A nanobody against an alphaproteobacterial uracil-DNA glycosylase family protein

The starting design is a 124-residue nanobody (VHH) that meets its target mostly through CDR3. The target is a uracil-DNA glycosylase family protein from Alphaproteobacteria, and the sequence used may be one domain of it. All structures and binding outcomes here are computer predictions, not measurements.

Target sequence: EQERALIKPPLTVALGATAARSLTGKTVTISRAREAPLTLADGSECWVTVHPSFLLRIPEEDRKAAERARFVEDLRRIKARAEELTS

Starting nanobody: QVQLVESGGGLVQAGGSLRLSCAASRRLSSFSDIAWFRQAPGKEREFVAKIRWSDGSTTYGDSVKGRFTISRDKGKNTVYLQMDSLKPEDTAVYYCAASLFRVVGVGGDVYNYWGQGTQVTVSS

The two are predicted to dock like this:
């Protein structure tokens, strides 16, 4: 407990469901997990969003633009949270 | 606002050595990883080396492995890039970059902050 209190792991971003499963040991649905952070075994926050390759493969331009904007907003929120945790 | 400032760049003869420094306006311990990148005129930015602040583990680009060493000094709040056996192809602007968080799921990392760069020129 003292060792855990002295060492604070950084926030983790999981890009895609495979990465999220690797970190949590559980099957993760991106649409649900994207709304709120998960907690890893070491107590640190894990934020989940889509893998960038998903965005590249969207053929319809309107949908691609919308998904890209959502991805950027996710990263913006994650950056803001990371700044809160380190201040 | 986070500011990263590189120093130590300059002109050096091939075979020589140079040490770059990266300082930050806040504690580097607040970052997950600190890295060096470089960009030569007309080329894409190339990964050089990174160090994870928490445990000191390092990763190097293939073109510099065995010649460059990234290190940290917690007391001075500084990351260094020691460049030995320099070659003309190492000529580039070198950038310090820092990431706030660990990224899993891609082969590379995300860097949130970048310095303005320092010029390294290696003459033959």
């Amino acid at each position: 407990e003292q060792e855990r209190a002295l060492i604070k792991p950084p926030l983790t971003v999981a890009l895609g469901a495979t990465a999220a499963r690797s970190l949590t040991g559980k099957t993760v649905t991106i649409s649900r997990a994207r709304e709120a952070p998960l907690t890893l075994a070491d107590g640190s926050e894990c934020w989940v969003t889509v893998h960038p390759s998903f965005l590249l493969r969207i053929p319809e331009e309107d949908r691609k633009a919308a998904e890209r904007a959502r991805f950027v907003e996710d990263l913006r929120r994650i950056k803001a949270r990371a700044e809160e945790l380190t201040s | 606002q986070v500011q990263l400032v590189e120093s130590g760049g300059g002109l050096v003869q091939a075979g020589g050595s140079l040490r770059l420094s990266c300082a930050a306006s806040r504690r580097l311990s607040s970052f997950s990883d600190i890295a060096w990148f470089r960009q030569a005129p007309g080329k894409e930015r190339e990964f050089v080396a990174k160090i994870r602040w928490s445990d000191g583990s390092t990763t190097y680009g293939d073109s510099v492995k065995g010649r460059f060493t990234i290190s940290r000094d917690k007391g001075k709040n500084t990351v260094y890039l020691q460049m030995d056996s320099l070659k003309p192809e190492d000529t580039a602007v070198y950038y310090c970059a820092a990431s706030l968080f660990r990224v899993v799921g891609v082969g590379g990392d995300v860097y949130n902050y970048w310095g303005q760069g320092t010029q390294v020129t290696v003459s033959s």

Residues are numbered sequentially along each chain, with no antibody numbering scheme. The binder's CDR3 runs alongside a target strand, with Arg102 making backbone hydrogen bonds to target Leu11 and Val13, and Val104 doing the same with Val13 and Leu15. The side chains in this stretch cover nonpolar surface: Phe101 sits against target Leu11, Val13 and Ile78, Val103 against Leu15, and Val104 against Ala19 and Leu23.

Further along the loop, the backbone of Gly105 hydrogen bonds to target His51, and Val106 touches Leu15, His51 and Pro52. On the other side of the site, the binder's Leu100 and Tyr113 lie against the target helix carrying Lys79, Ala82 and Glu83, with Tyr113 hydrogen bonding to Glu83. CDR1 reaches the same helix, through a salt bridge from Arg26 to Glu83 and a contact between Ser30 and Thr86. This design is the first lead, and each variant is built on the current lead and compared with it.

1. Ser30 to Arg in CDR1, together with Gly105 to Ala in CDR3, is predicted to be strongly unfavorable for binding. The model cannot place this variant reliably, so there are no new contacts to examine. In the lead, Ser30 rests against target Thr86 and the Gly105 backbone bonds to His51. Arginine adds length and charge, while alanine restricts a backbone that glycine leaves flexible. Either could be responsible, and neither is kept.

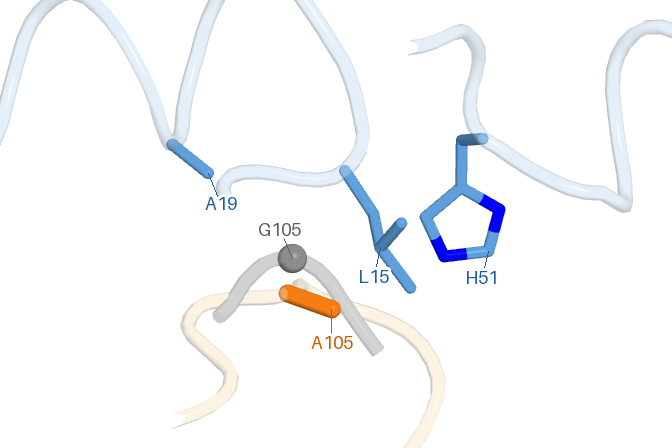
Gly105 to Ala near target Leu15, Ala19 and His51, with the old residue in gray, the new one in orange and the target's residues in blue. Dashes in these pictures mark polar contacts in a single prediction; only those that persist from model to model count as bonds in the text.

2. In the computational screen, Phe101 to Val is predicted to weaken binding. Valine still touches target Leu11 and Val13, but falls short of Ile78 on the helix. Nearby, the binder's Leu100 trades Lys79 for Thr86, and Val106 lets go of His51 and Pro52. The likely reading is that valine has suitable chemistry but too little reach to span the hydrophobic patch between strand and helix. Phe101 stays.

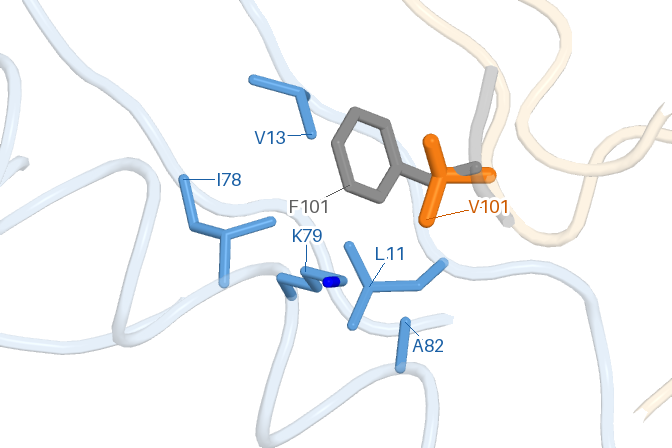
Phe101 to Val, with target Leu11, Val13, Ile78, Lys79 and Ala82.

3. Per the model, Arg102 to Asp probably lowers affinity by a wide margin, and no dependable binding arrangement emerges. In the lead, Arg102 pairs its backbone with target Leu11 and Val13, and also lies against Thr12 and hydrogen bonds to it. Aspartate could in principle make the same backbone bonds, but it is short, oppositely charged and poorly suited to strand conformations. Any of these features might undermine the pairing, and the lead keeps its arginine.

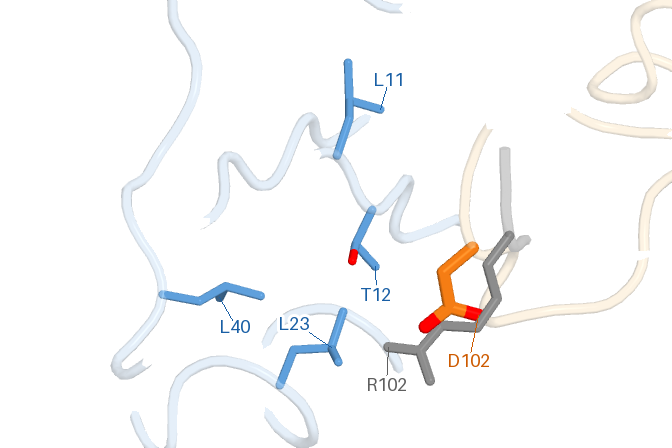
Arg102 to Asp, with target Leu11, Thr12, Leu23 and Leu40.

4. When Ser32 to Tyr is put into CDR1, predicted affinity rises. The contacts do little to explain why: serine only grazes target Pro10, and the tyrosine has no consistent partner on the target in this model. Elsewhere, the binder's Arg26 gains a hydrogen bond to Thr86, while Leu100 loses touch with Lys79. The larger ring may help by supporting the binder's own loops, though that is conjecture. This variant becomes the current lead.

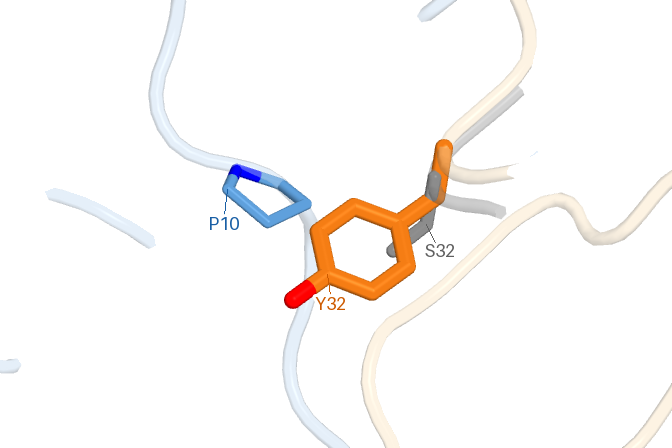
Ser32 to Tyr, with target Pro10.

5. Between the current lead and a Phe101 to Leu variant, the better predicted binder is the lead. Like valine, leucine here holds target Leu11 and Val13 but misses Ile78. The binder's Leu100 picks up Thr86, and Val106 loses Pro52. With its surroundings unchanged, the smaller side chain seems to fill the patch less completely than the phenyl ring does, and the mutation is set aside.

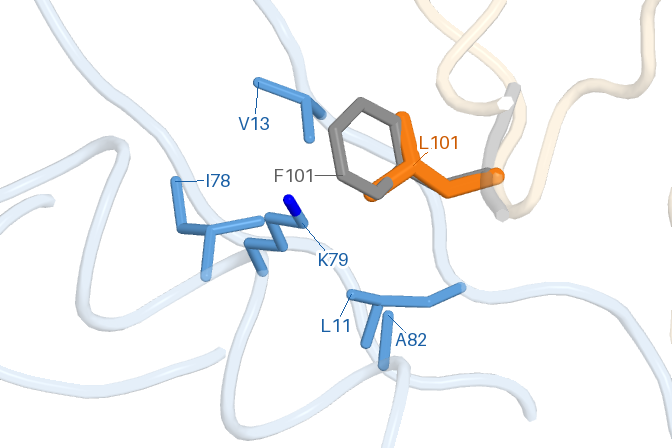
Phe101 to Leu, with target Leu11, Val13, Ile78, Lys79 and Ala82.

6. Tyr32 to Ser, combined with Asp55 to Thr in CDR2, is a probable impairment in the model. The restored serine touches target Pro10, while position 55 makes no lasting contact as either aspartate or threonine. Undoing the gain from variant 4 is the simplest explanation, although a contribution from Thr55 cannot be excluded. An added contact evidently does not guarantee a better prediction. The lead retains Tyr32 and Asp55.

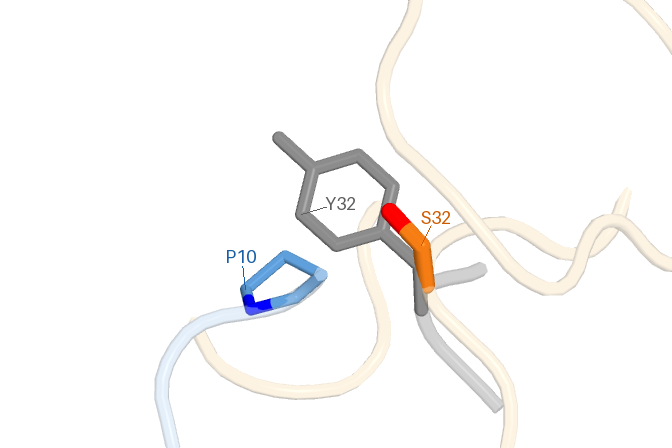
Tyr32 to Ser, with target Pro10.

7. Phe101 to Arg is computed to be strongly unfavorable, and the model finds no convincing way to seat the variant. Target Leu11, Val13 and Ile78 surround the phenyl ring with hydrocarbon and offer nothing to compensate a charge. Arginine would have to shed water to enter that patch, and would also bring a positive charge close to target Lys79. That mismatch plausibly accounts for the result, and the lead is unchanged.

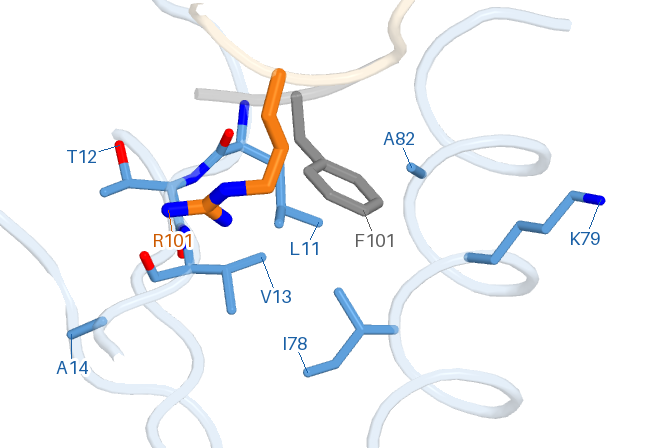
Phe101 to Arg, with the variant laid onto the earlier design's pose beside target residues including Leu11, Val13, Ile78 and Lys79.

8. In the screen, Phe101 to Asn with Arg102 to Asn is predicted to weaken binding greatly. Asn101 retains only target Leu11. Asn102 preserves the backbone pairing and touches Pro9 and Thr12, but lacks arginine's hydrogen bond to Thr12. The binder also settles in a different position: CDR1 reaches target Leu6, while Leu100 leaves Ala82 and Glu83. A small polar residue in the hydrophobic patch is a likely cause, but the two mutations cannot be separated, and both are dropped. Backbone pairing alone appears insufficient to hold the original fit.

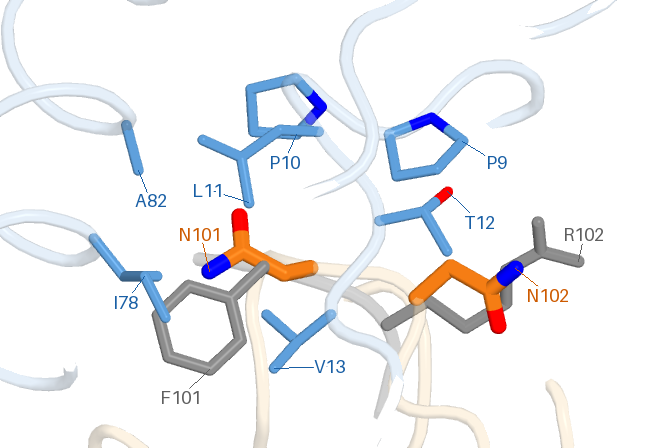
Phe101 to Asn and Arg102 to Asn, with target Pro9 through Val13, Ile78 and Ala82.

9. Per the model, Gly105 to Thr probably lowers affinity sharply. The lead's backbone bond from this position to target His51 cannot be assessed in the variant, whose placement is too uncertain. Glycine sits where CDR3 leaves the strand, near target Leu15 and Ala19, and a branched side chain may either crowd that spot or prevent the necessary bend. This result also makes Ala105 a stronger suspect in variant 1, without proving the case. Gly105 remains.

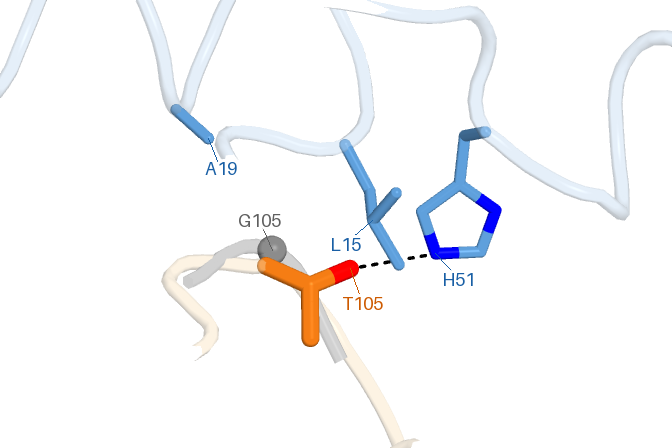
Gly105 to Thr, with target Leu15, Ala19 and His51.

10. With Tyr113 to Leu in the binder, predicted affinity falls. At the end of CDR3, tyrosine lies against target Lys79 and hydrogen bonds to Glu83, whereas leucine merely brushes Lys79. Tyrosine seems suited to this charged helix face because its ring can cover the hydrocarbon part of a lysine while its hydroxyl reaches a carboxylate. Leucine offers less surface and no polar tip, so the lead keeps Tyr113.

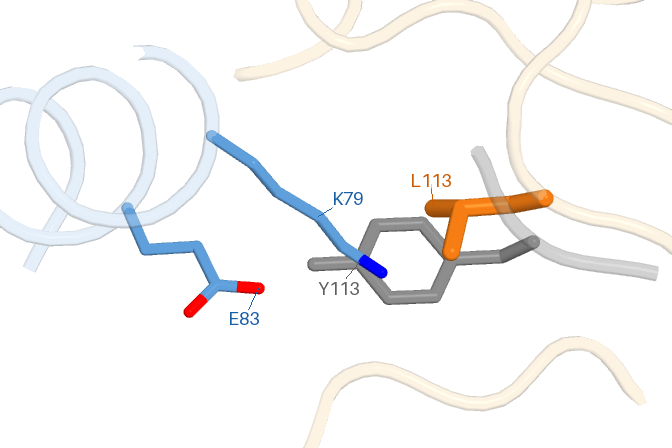
Tyr113 to Leu, with target Lys79 and Glu83.

11. Of the current lead and a variant carrying Val104 to Gln and Tyr113 to Ala, the lead is by far the better predicted binder. Gln104 maintains the backbone bonds to target Val13 and Leu15 and still touches Ala19 and Leu23, but it places a polar amide on that nonpolar surface. Ala113 no longer engages Lys79 or Glu83. New contacts from the binder's Arg26 to Ser87 and from Arg102 to Pro10 do not make up the difference. Variant 10 suggests that losing tyrosine is part of the cost, but glutamine's share is unknown. Neither mutation is adopted.

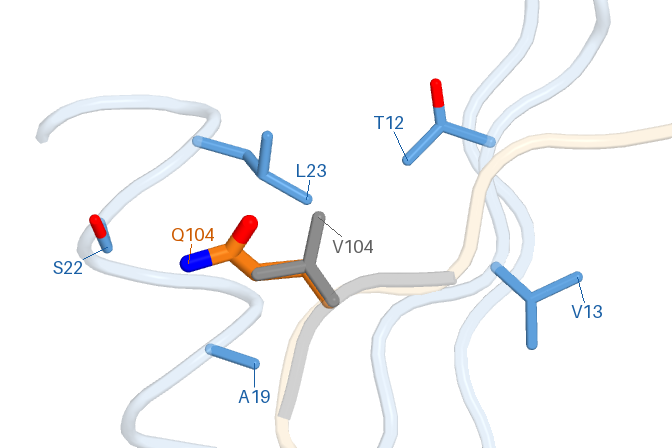
Val104 to Gln, with target Thr12, Val13, Ala19, Ser22 and Leu23.

12. Val103 to Tyr is a probable severe impairment, with no trustworthy model of the bound complex. Valine sits between the two binder residues that pair with the target strand, and its side chain rests on target Leu15. It is compact and favors an extended backbone. A tyrosine ring may simply be too large to fit while the strands stay together, and Val103 is retained.

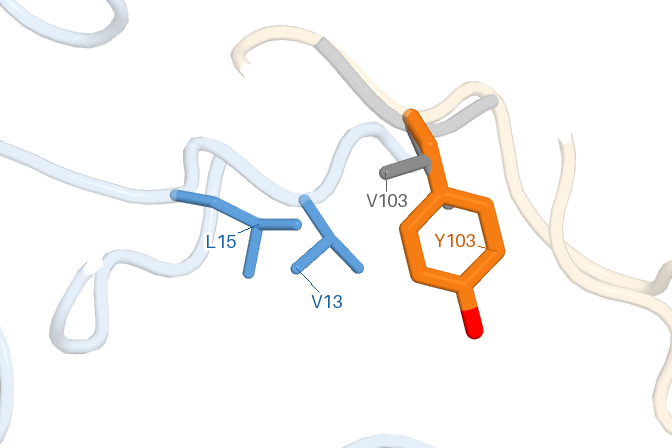
Val103 to Tyr, with target Val13 and Leu15.

13. Phe101 to Tyr is predicted to be strongly unfavorable. The ring still meets target Leu11, Val13 and Ile78, and now touches Ala82 too. Other parts of the interface change, however: the binder's Val103 gives up Leu15 as Val110 moves onto it, and the hydrogen bonds from Gly105 to His51 and from Arg26 to Thr86 disappear. The added hydroxyl probably fits poorly in a nonpolar space and displaces the surrounding loop. The lead keeps Phe101.

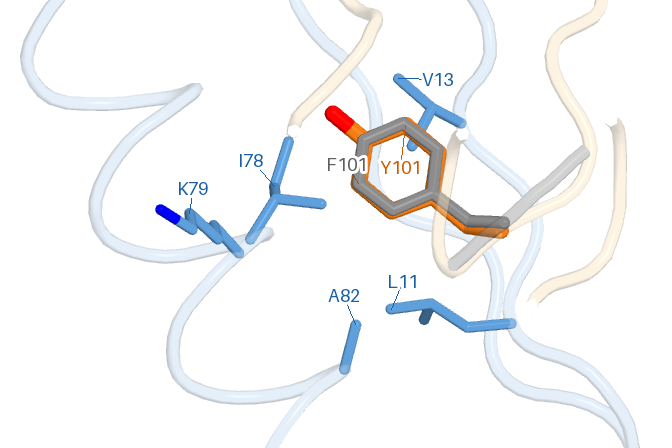
Phe101 to Tyr, with target Leu11, Val13, Ile78, Lys79 and Ala82.

14. In the screen, Phe101 to Leu together with Val110 to Ile is predicted to strengthen binding. This time leucine reaches Ile78 as well as Leu11 and Val13 on the target. Ile110, also in CDR3, lightly touches target Leu75, where valine had no regular contact. The binder's Leu100 gains Thr86, and Arg26 loses its bond to that residue. Since Leu101 alone fared worse on this same lead in variant 5, Ile110 makes the difference, perhaps by filling adjacent space and helping leucine seat. Ile110 is not tested with Phe101, so it is unclear whether leucine adds anything. Both mutations enter the new lead.

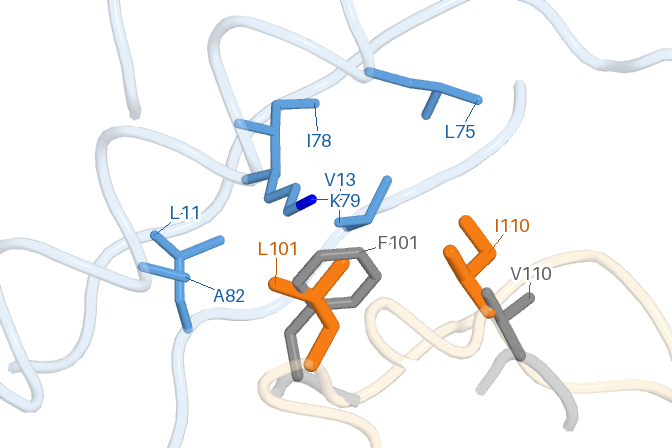
Phe101 to Leu and Val110 to Ile, with target Leu11, Val13, Leu75, Ile78, Lys79 and Ala82.

15. Per the model, Ser29 to Leu in CDR1 with Asn112 to Trp in CDR3 probably lowers affinity substantially. Leu29 reaches target Thr86, which Ser29 does not. Where Asn112 touches only Lys79, tryptophan spreads over Leu75, Ile78 and Lys79 and adds a backbone hydrogen bond to Lys79. But the whole binder moves, bringing its Phe31 onto target Pro9 and Pro10 and its Lys74 into a salt bridge with Glu3. Meanwhile, Tyr32 loses the Pro10 contact it makes in the current lead, and Leu100 leaves Glu83 and Thr86. The added bulk seems to win local contacts at the expense of the overall fit. Neither mutation can be singled out, and neither is kept.

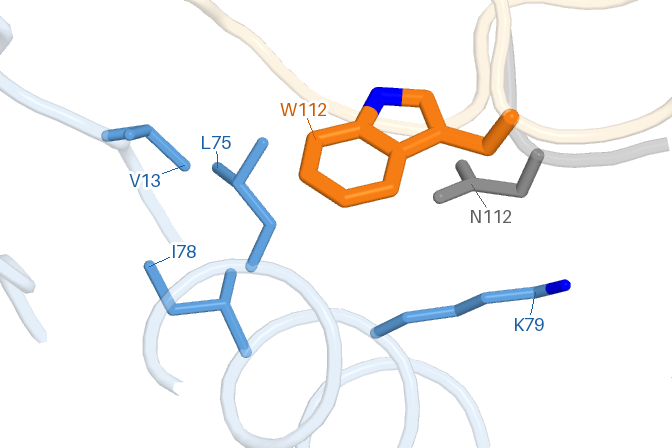
Asn112 to Trp, with target Val13, Leu75, Ile78 and Lys79.

16. When Val106 to Pro goes into CDR3, predicted affinity rises. Valine touches target Leu15, His51 and Pro52, whereas proline engages only His51, resting against it and taking over the backbone hydrogen bond from Gly105. Proline has no amide hydrogen, so it would make this bond through its carbonyl. Its ring may hold the bend after Gly105 in a shape that suits His51, which would explain a gain despite the narrower footprint. This variant becomes the current lead.

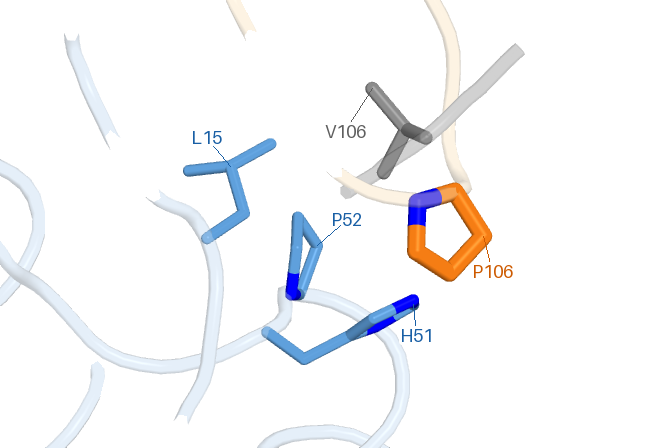
Val106 to Pro, with target Leu15, His51 and Pro52.

17. Between the current lead and a Ser30 to Glu variant, the lead is again the better predicted binder. Both side chains only skim target Thr86, so the local contacts explain little. In CDR3, Leu101 gains Ala82 and Ile110 gains Lys79, while Asn112 and Tyr113 both lose Lys79. A negative charge near the helix bearing Glu83 might disturb this edge of the interface, but that is a guess. Ser30 stays.

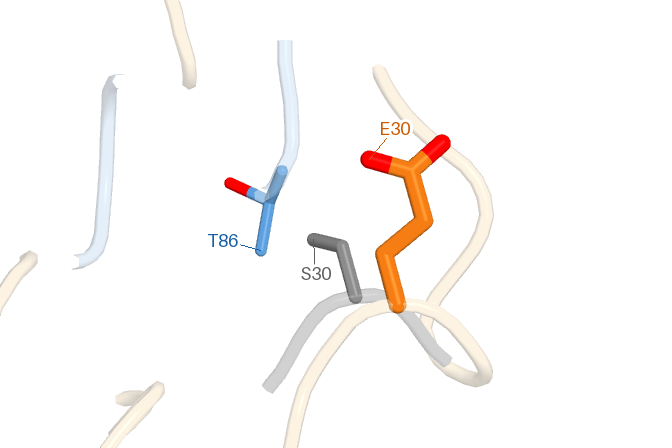
Ser30 to Glu, with target Thr86.

The best design overall is variant 16, which carries Ser32 to Tyr, Phe101 to Leu, Val106 to Pro and Val110 to Ile. It is predicted to bind far better than the starting design, and its interface is modelled with confidence.

Final nanobody: QVQLVESGGGLVQAGGSLRLSCAASRRLSSFYDIAWFRQAPGKEREFVAKIRWSDGSTTYGDSVKGRFTISRDKGKNTVYLQMDSLKPEDTAVYYCAASLLRVVGPGGDIYNYWGQGTQVTVSS

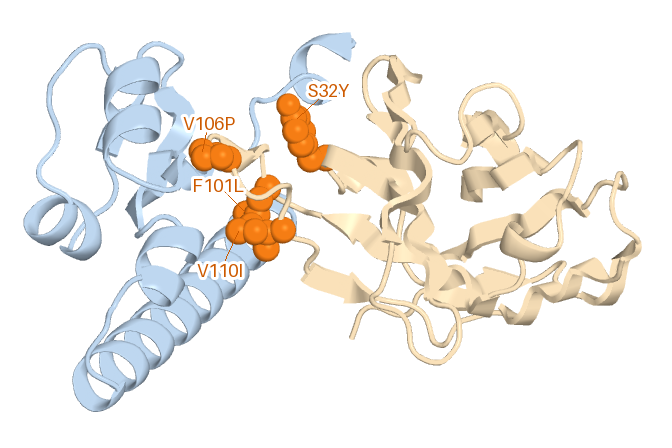
The whole final complex, with the target in pale blue, the binder in pale orange and the side chains that differ from the start as orange spheres.

For this target, the predictions favor a CDR3 that pairs backbone to backbone with target Leu11, Val13 and Leu15 through binder positions 102 and 104. Arginine suits position 102, where it covers Pro10 and Thr12. Compact valines suit position 103, against Leu15, and position 104, against Ala19 and Leu23, although 104 is never varied alone. Position 101 calls for a wholly nonpolar side chain that bridges Leu11, Val13 and Ile78, either phenylalanine or, preferably, leucine accompanied by Ile110.

Around that core, the predictions favor Gly105 followed by Pro106 at target His51, and Tyr113 at Lys79 and Glu83. Leu100, which is never varied, covers Ala82, Glu83 and Thr86, and Asn112 adds a contact with Lys79. Tyr32 helps in CDR1 and rests against Pro10 in the final model, though its benefit appears before that contact does.

The predictions weigh against polar or charged groups at 101, aspartate at 102, a large ring at 103, a side chain at 105, a smaller residue at 113 and glutamate at 30. They also discourage choosing mutations just because they touch more of the target, since added contacts can come at the expense of how CDR3 sits between the strand and the helix.